The surface our binder covers is the open face of a β-sheet, with its neighboring loops, on an HNH endonuclease from Caudoviricetes, the tailed phages. It mixes exposed hydrophobic side chains with polar and charged ones.

Target sequence, which may be a single domain of the protein: MNIPEQFEECRIYGHAWKTHAIGFHRGWIEEELECIRCATKKVSNLQRKTGLVLKVRYVYPPSYLQKGEKFGRLERGSLRVRHLKGRG

Starting design, a helical minibinder of 94 residues: DREERAIREFIREAIRLLSKGDRRTLRELKRLFLRNFRSLRLAERVLRIFLKDYVGDGELAERIIKSAKEVDEDIIEYLATAFIILVRRYVERQ

In silico complex, binder last:
């Protein structure tokens, strides 16, 4: 029952974020935070020049989903297609 | 040793400025970073010292530097931005 207990702590106290990674892309930066309690990741896309948050998404560990909770339909609609300009 | 002391003084000043929460200082701090650390080696060293000694995660520094080197432009600017993001998170957790 430790896995559910860890998630309940995050519900009560909020997540305890630690920077896990910073990725670089042309024009934007991907910041990955990971909760030190439950391992959930918060992934933010930041505009490089302004720091403006363009998008935020959460990635849950597989054990979190074992309670029958579903992600919504996850489209592979990543904007990693930033290189579409080069096909013109 | 002079280089390291200058880097640590800069890190302390960045922490002080970002602790005030003034968002107008982000652009200025990035400008100061780029002015003071003009070589890739120096920019990398700032990140390594900060992450190893202040955050306690030197391996994160190496991952960030590796990722930045995979970009074909303006690596030092990316490292400056990463430094600012990391200092903000460090201050946020204090």
């Amino acid at each position: 029952m430790n896995i559910p207990e860890q998630f309940e702590e995050c519900r009560i106290y909020g997540h305890a974020w630690k920077t896990h990674a910073i990725g670089f892309h042309r024009g934007w930066i991907e910041e990955e935070l990971e909760c030190i309690r439950c391992a959930t990741k918060k992934v933010s896309n930041l505009q490089r020049k302004t720091g403006l948050v363009l998008k935020v998404r959460y990635v849950y560990p597989p054990s979190y989903l074992q309670k029958g909770e579903k992600f919504g339909r996850l489209e592979r609609g990543s904007l990693r297609v930033r290189h579409l300009k080069g096909r013109g | 040793d002079r280089e390291e002391r200058a880097i640590r003084e800069f890190i302390r000043e960045a922490i002080r400025l970002l602790s005030k929460g003034d968002r107008r200082t982000l652009r200025e701090l990035k400008r100061l970073f780029l002015r003071n650390f003009r070589s890739l080696r120096l920019a990398e060293r700032v990140l390594r010292i900060f992450l190893k000694d202040y955050v306690g995660d030197g391996e994160l520094a190496e991952r960030i530097i590796k990722s930045a080197k995979e970009v074909d432009e303006d690596i030092i600017e990316y490292l400056a931005t990463a430094f600012i993001i990391l200092v903000r998170r460090y201050v946020e957790r204090q």

All the structures here are computed models, and every statement about binding is a prediction drawn from them rather than a measurement.

The starting design lays its helices 4 and 5 across the sheet. Each variant is made from the template, meaning the best design so far, and is compared with it. Mutations are always in the binder, and residues of the endonuclease are marked as the target's.

The predicted affinity class for E73→S is essentially unaltered. Position 73 lies in the loop between helices 4 and 5, and neither glutamate nor serine holds a steady contact with the target. The neighboring D72 loses its salt bridge to target R26 at no apparent cost, which suggests that the design depends little on that pairing. The starting design remains the template.

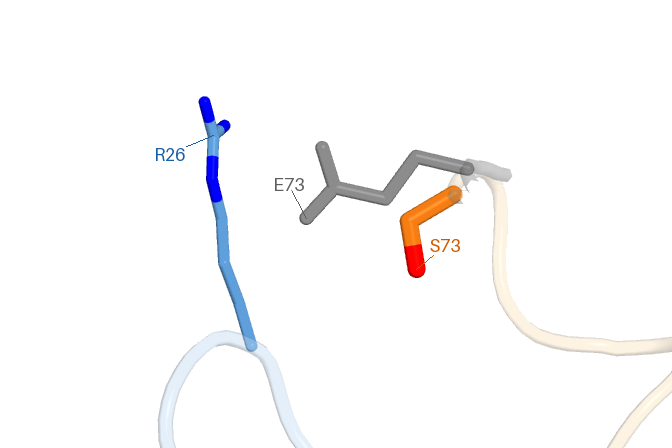
E73→S near target R26, with the old side chain in gray, the new one in orange and the target in blue. In every panel, a dashed line is a polar contact in that particular model; only those that persist from model to model count as bonds in the text.

Predicted affinity for the Y78→N variant goes up. The tyrosine, on helix 5, lies against target F24 and R48 and hydrogen-bonds to R48 and the backbone of target H25. Asparagine keeps only the F24 contact. Elsewhere, D72 parts from target R26 and I85 from target E31. A shorter list of contacts does not explain a gain, though one possibility is that a compact side chain is easier to accommodate here than an aromatic ring. Y78→N enters the template.

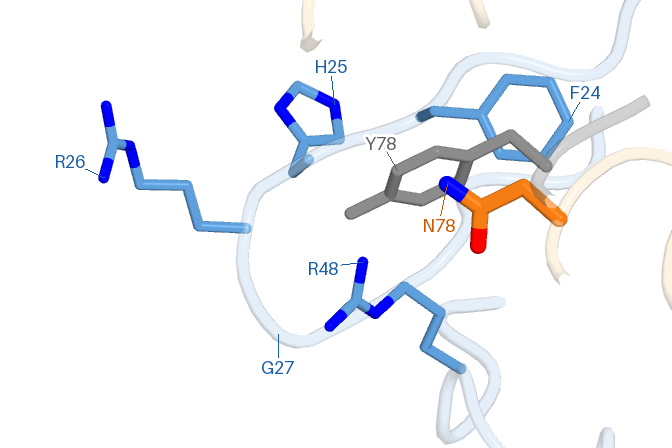
Y78→N with target F24, H25, R26, G27 and R48.

If we introduce L86→I, the model shows steady binding. Both isomers reach from helix 5 to target T19 and I22. Nearby, I85 picks up a contact with target E31 while A82 loses one with target I22. The site appears to accept either branching pattern on a hydrophobic side chain of this size. We keep leucine.

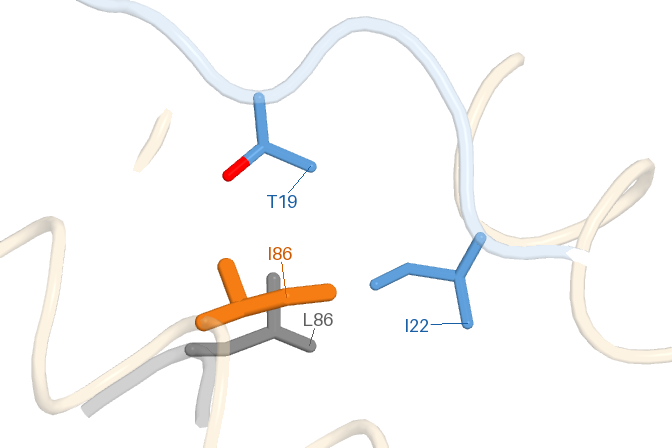
L86→I with target T19 and I22.

Computed affinity for the target after S67→D is about the same. In the template, this helix 4 serine hydrogen-bonds to the backbone of target F24, whereas aspartate simply rests against that residue. Binder K30 gains a hydrogen bond to the backbone of target R48, and I85 touches target E31. Either these changes offset one another or the serine's bond is worth little. The template is unchanged.

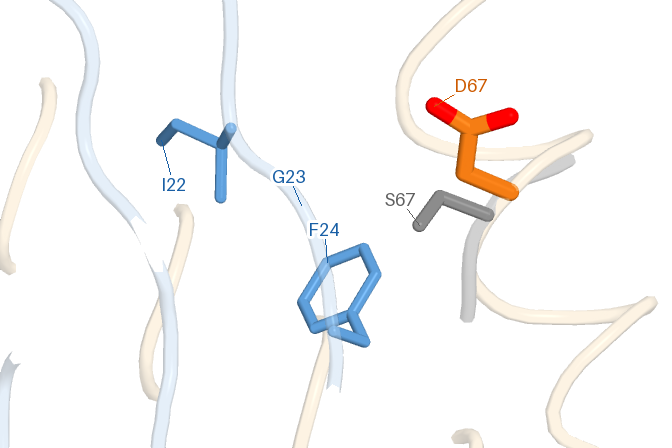
S67→D with target I22, G23 and F24.

For L60→A, the predicted affinity class is severely compromised. The leucine on helix 4 sits against target T19, and with alanine the model cannot place the binder reliably, so there are no new contacts to read. Cutting leucine back to a methyl group probably removes packing that seats this end of the helix, and it may also weaken the binder's own fold. L60 stays.

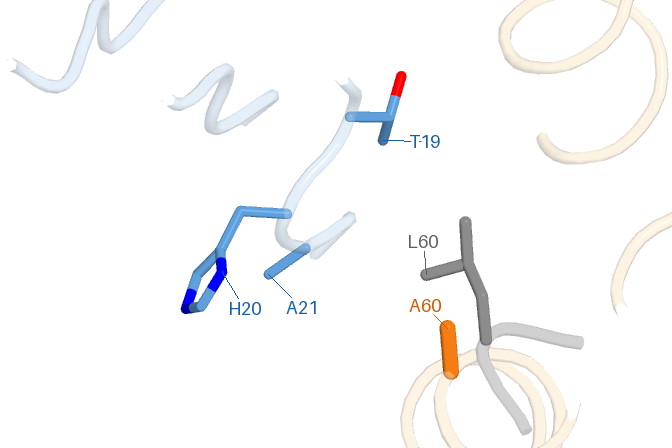
L60→A with target T19, H20 and A21.

Predicted affinity for the L86→Q variant drops sharply. Glutamine still touches target T19 and I22, and even adds a hydrogen bond to T19. D57 gains a salt bridge to target K18, while A82 loses its contact with target I22. Since isoleucine is tolerated here, the likely problem is polarity: an amide gives up its bonds to water on burial, and the new hydrogen bond may not repay that cost. We retain leucine.

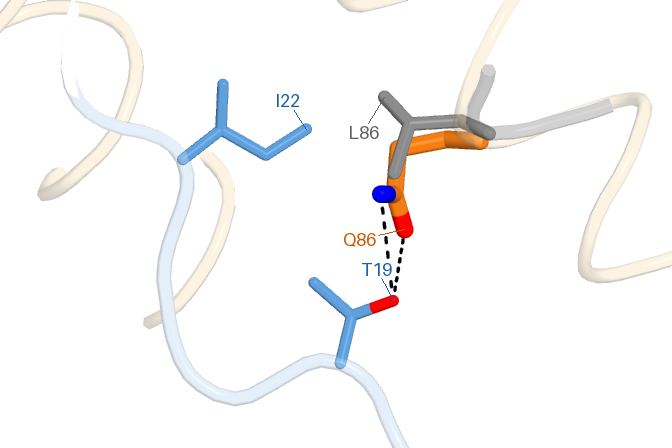
L86→Q with target T19 and I22.

If we introduce E73→D and A82→H together, we expect much looser binding. In the current template, loop residue E73 forms a salt bridge with target R48, and A82 on helix 5 fits against target I22 and F24. The double mutant has no trustworthy docked arrangement. Histidine could crowd the alanine's space, and the shorter aspartate could fall short of the arginine, but this variant cannot separate the two effects. Neither mutation is kept.

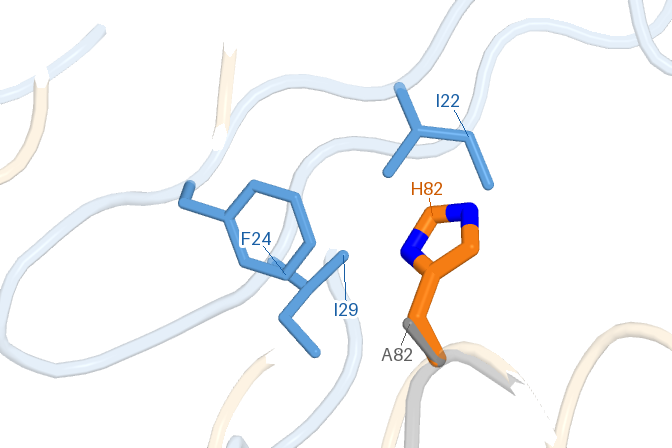
A82→H, from the double mutant, with target I22, F24 and I29.

Modeled affinity for the target after A82→L is reduced. Leucine touches the same target residues as alanine, I22 and F24, but I64 loses its contact with F24 and I85 its contact with I22. The larger side chain seems to prop the surfaces apart at its neighbors' expense. That reading also fits the histidine variant, without proving histidine responsible there. Alanine stays.

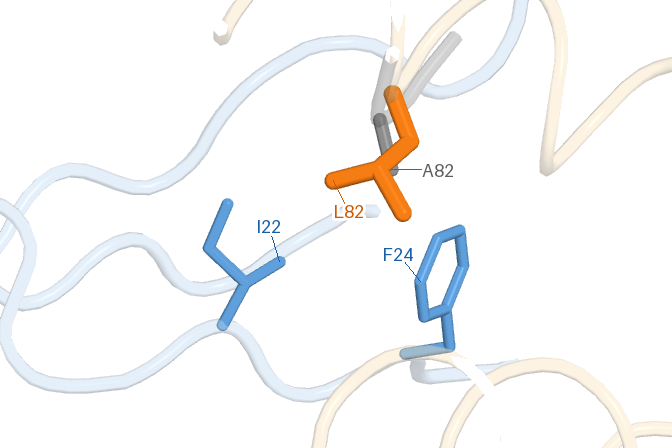
A82→L with target I22 and F24.

The affinity class predicted for N78→Q is unaltered. Glutamine keeps the contact with target F24, and its extra methylene lets it lie against target R48 and hydrogen-bond to it. Tyrosine also reaches that arginine, so contact with it evidently is not enough to improve this position. Either neutral amide appears to serve, and the template keeps asparagine.

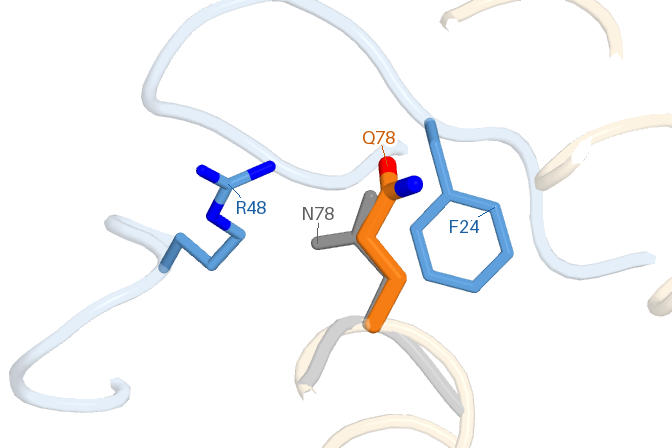
N78→Q with target F24 and R48, the old binder superimposed on the new pose.

With R89→E, predicted affinity goes down. The arginine on helix 5 forms a salt bridge with target E31 and lies along target L33. Glutamate gives up both interactions and puts a negative charge close to E31, although it finds a hydrogen bond to target T19. Turning an attraction into a repulsion is the most plausible cause of the loss. R89 is retained.

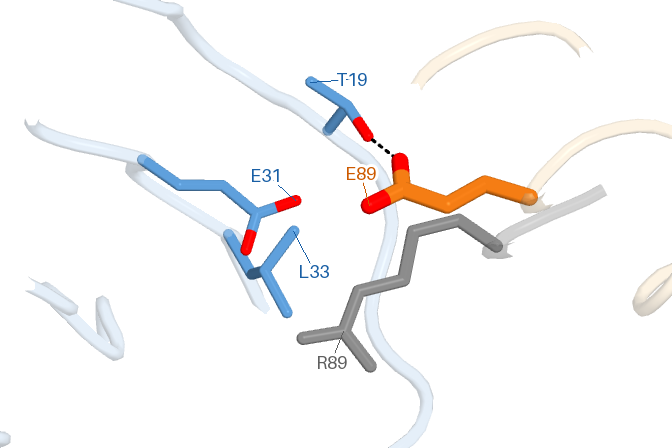
R89→E with target T19, E31 and L33.

If we introduce E77→N, predicted binding holds steady. In this template, the glutamate on helix 5 only grazes target K49, and asparagine has no lasting contact with the target. Removing a charge that is so loosely engaged would be expected to cost little. We stay with glutamate.

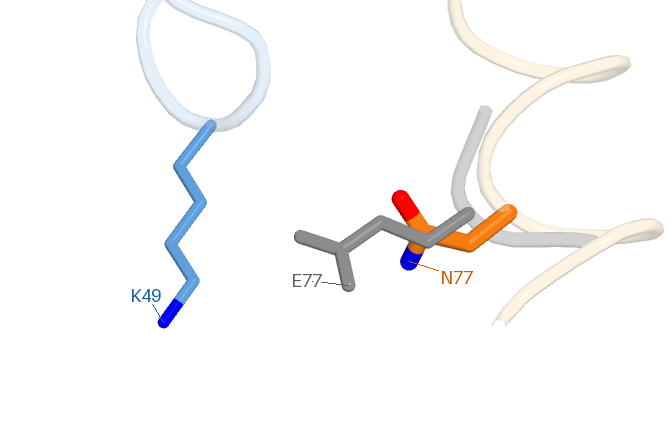
E77→N near target K49.

Affinity for the target after D57→E is predicted to be unchanged. The aspartate, in the loop before helix 4, has no steady partner in this template. The longer glutamate reaches target K18, lying against it and forming a salt bridge, and I85 again touches target E31. Salt bridges at the edge of an interface compete with water and restrain flexible side chains, which may be why this one brings no clear gain. The mutation is not carried forward.

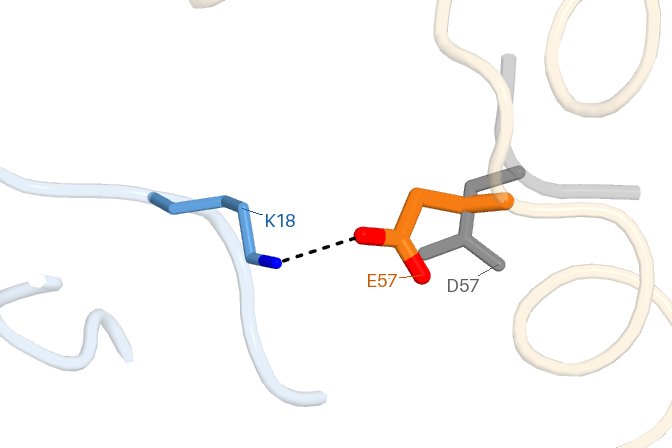
D57→E with target K18.

The predicted affinity class for T81→L is improved. Threonine on helix 5 touches target I29, while leucine spans both I29 and target R48. I85 gains its contact with target E31, and S67 loses its hydrogen bond to the backbone of target F24. Arginine has a hydrocarbon stalk beneath its charged tip, so a longer nonpolar side chain can plausibly cover that stalk and the isoleucine together. Leucine also favors a helix more than threonine does. T81→L joins Y78→N in the template.

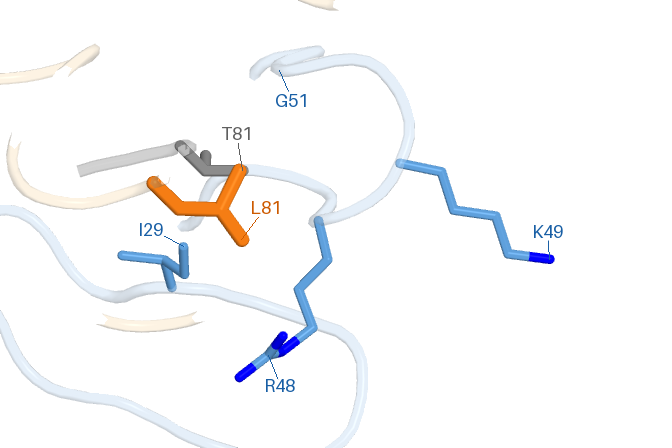
T81→L with target I29, R48, K49 and G51.

Predicted affinity for the I64→M variant falls. Both side chains reach from helix 4 to target I22 and F24, but with methionine, S67 no longer touches F24. Hydrophobicity alone is apparently not enough here. The compact, branched isoleucine may fit the surface better than a long, flexible chain, and it stays in the template.

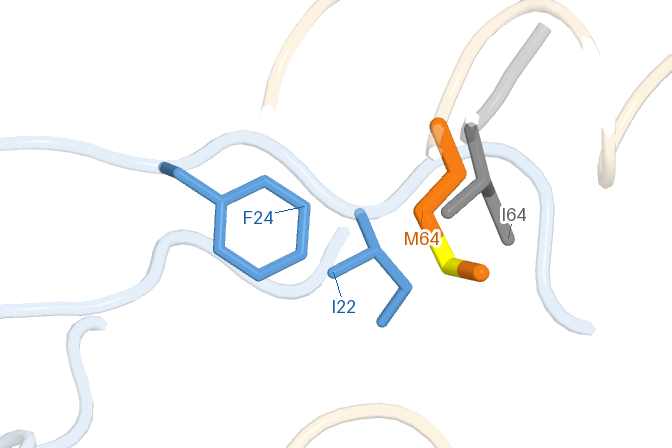
I64→M with target I22 and F24.

If we introduce L26→F and R45→E together, the model predicts tighter binding. Binder L26, on helix 2, only brushes target T50, whereas phenylalanine lies across the target loop of K49, T50 and G51. Position 45, on helix 3, has no steady target contact with either side chain. Elsewhere, R88 gains a hydrogen bond to the backbone of target G51, and R89 comes close to the like charge of target K42.

The ring's wider coverage is an appealing explanation. However, the charge reversal could act at a distance on this positively charged target, or through the binder's fold, and neither mutation is tested alone. Both enter the template.

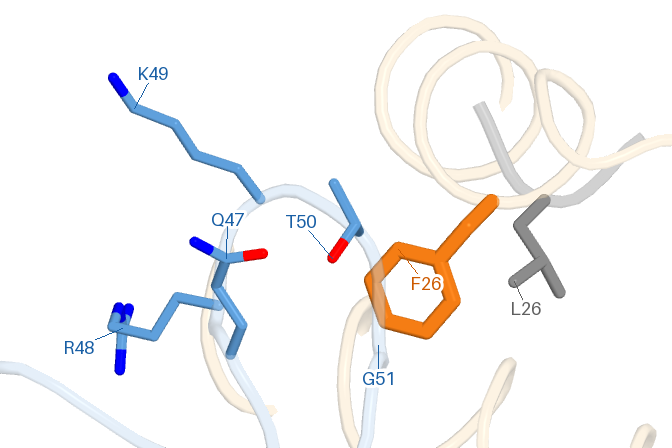
L26→F, from the double mutant, with target Q47, R48, K49, T50 and G51.

Computed affinity for the target after A68→M is lower. Methionine on helix 4 touches target F24 just as alanine does, but I64 and S67 both lose their contacts with that residue. As at position 82, extra bulk beside the target's ring seems to displace the neighbors that share it. We keep alanine.

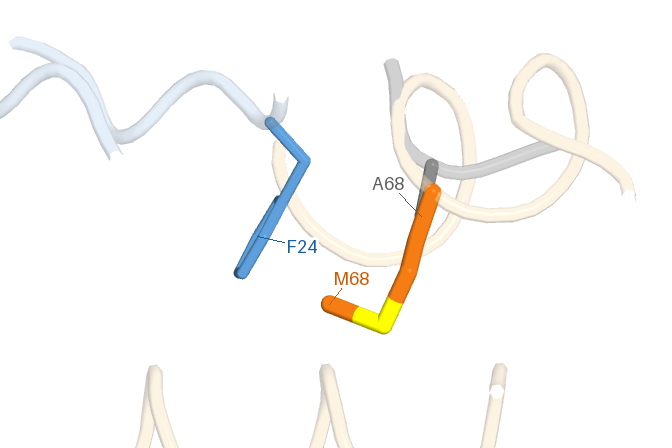
A68→M with target F24.

For E77→D, the modeled affinity class is unaltered. In the present template E77 forms a salt bridge with target R48, and the shorter aspartate preserves it. Taken with the asparagine result in an earlier template, this suggests a fairly tolerant position. The template keeps E77.

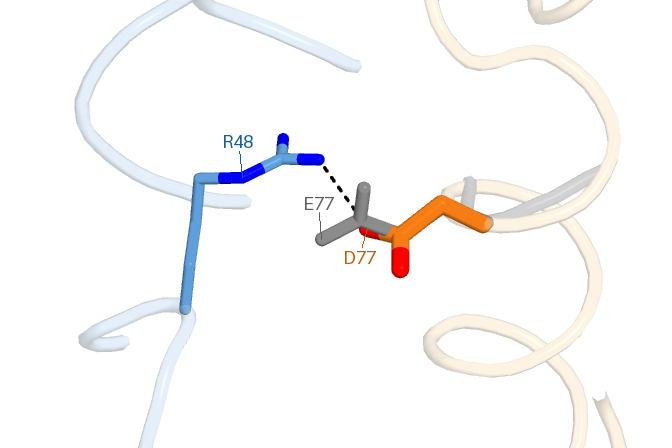
E77→D with target R48.

Predicted affinity for the R63→K variant stays about the same. Arginine on helix 4 hydrogen-bonds to the backbone of target H20. Lysine preserves that bond and makes a further one to the same histidine, without a clear benefit. Either long, positively charged donor seems adequate, and R63 remains.

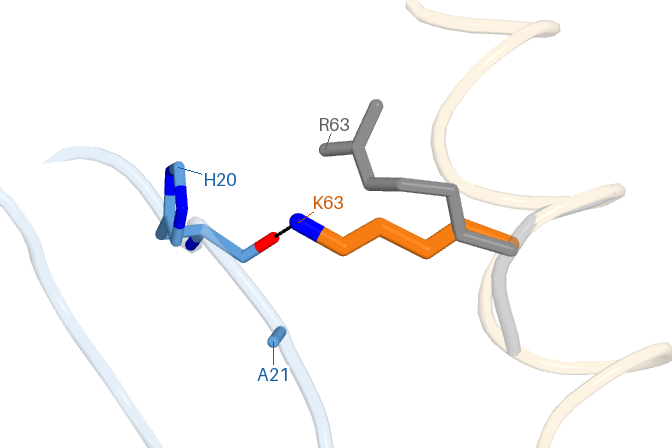
R63→K with target H20 and A21.

If we introduce N78→D, we expect looser binding. In this template asparagine touches target F24 and hydrogen-bonds to target R48. Aspartate keeps the F24 contact and turns the hydrogen bond into a salt bridge, but E77 loses its own salt bridge to R48. The adjacent acids may be competing for the arginine, and a charge beside the phenylalanine probably costs more to strip of water than an amide does. Asparagine stays.

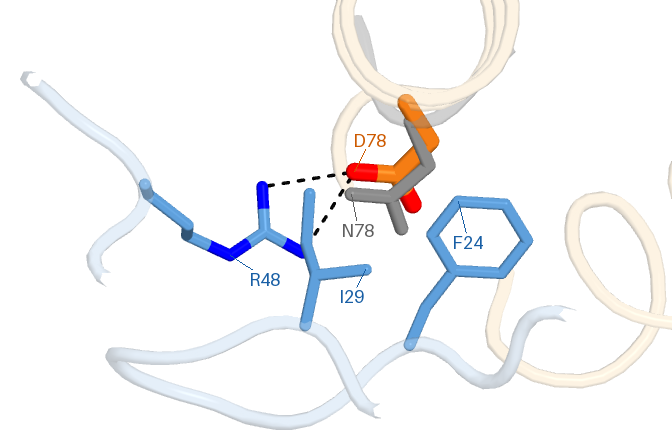
N78→D with target F24, I29 and R48.

The best design overall therefore carries Y78→N, T81→L, L26→F and R45→E. Its predicted binding is far better than that of the starting design, and its interface is modeled with confidence.

Final sequence: DREERAIREFIREAIRLLSKGDRRTFRELKRLFLRNFRSLRLAEEVLRIFLKDYVGDGELAERIIKSAKEVDEDIIENLALAFIILVRRYVERQ

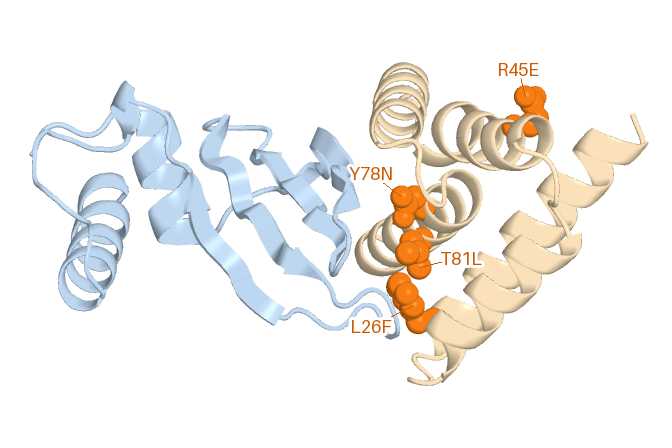
The final complex, with the target in pale blue, the binder in pale orange and the side chains that differ from the start as orange spheres.

What the predictions favor on this target is a closely fitted, nonpolar center over its T19, I22, F24 and I29. On the binder, that means leucine at 60, isoleucine at 64, leucine or isoleucine at 86, and leucine at 81 to span target I29 and R48. I85 also sits in this center, though it is never varied. Positions 68 and 82, which face target F24, do best as alanine among the residues tried, and position 78 prefers a neutral amide to tyrosine or aspartate.

Around that center, the models favor a positive side chain at 89 opposite target E31. They also favor phenylalanine at binder position 26, against the target's K49 to G51 loop, together with glutamate at 45, a benefit that belongs to the pair. Positions 57, 63, 67, 73 and 77 tolerate the single changes tried there.

The predictions argue against trimming L60, adding bulk at 68 or 82, placing methionine at 64, burying a polar group at 86, and putting an acid at 78 or 89. An added hydrogen bond or salt bridge is not enough reason to keep a mutation, since on this surface the fit of the side chain and its effect on its neighbors appear to count for more.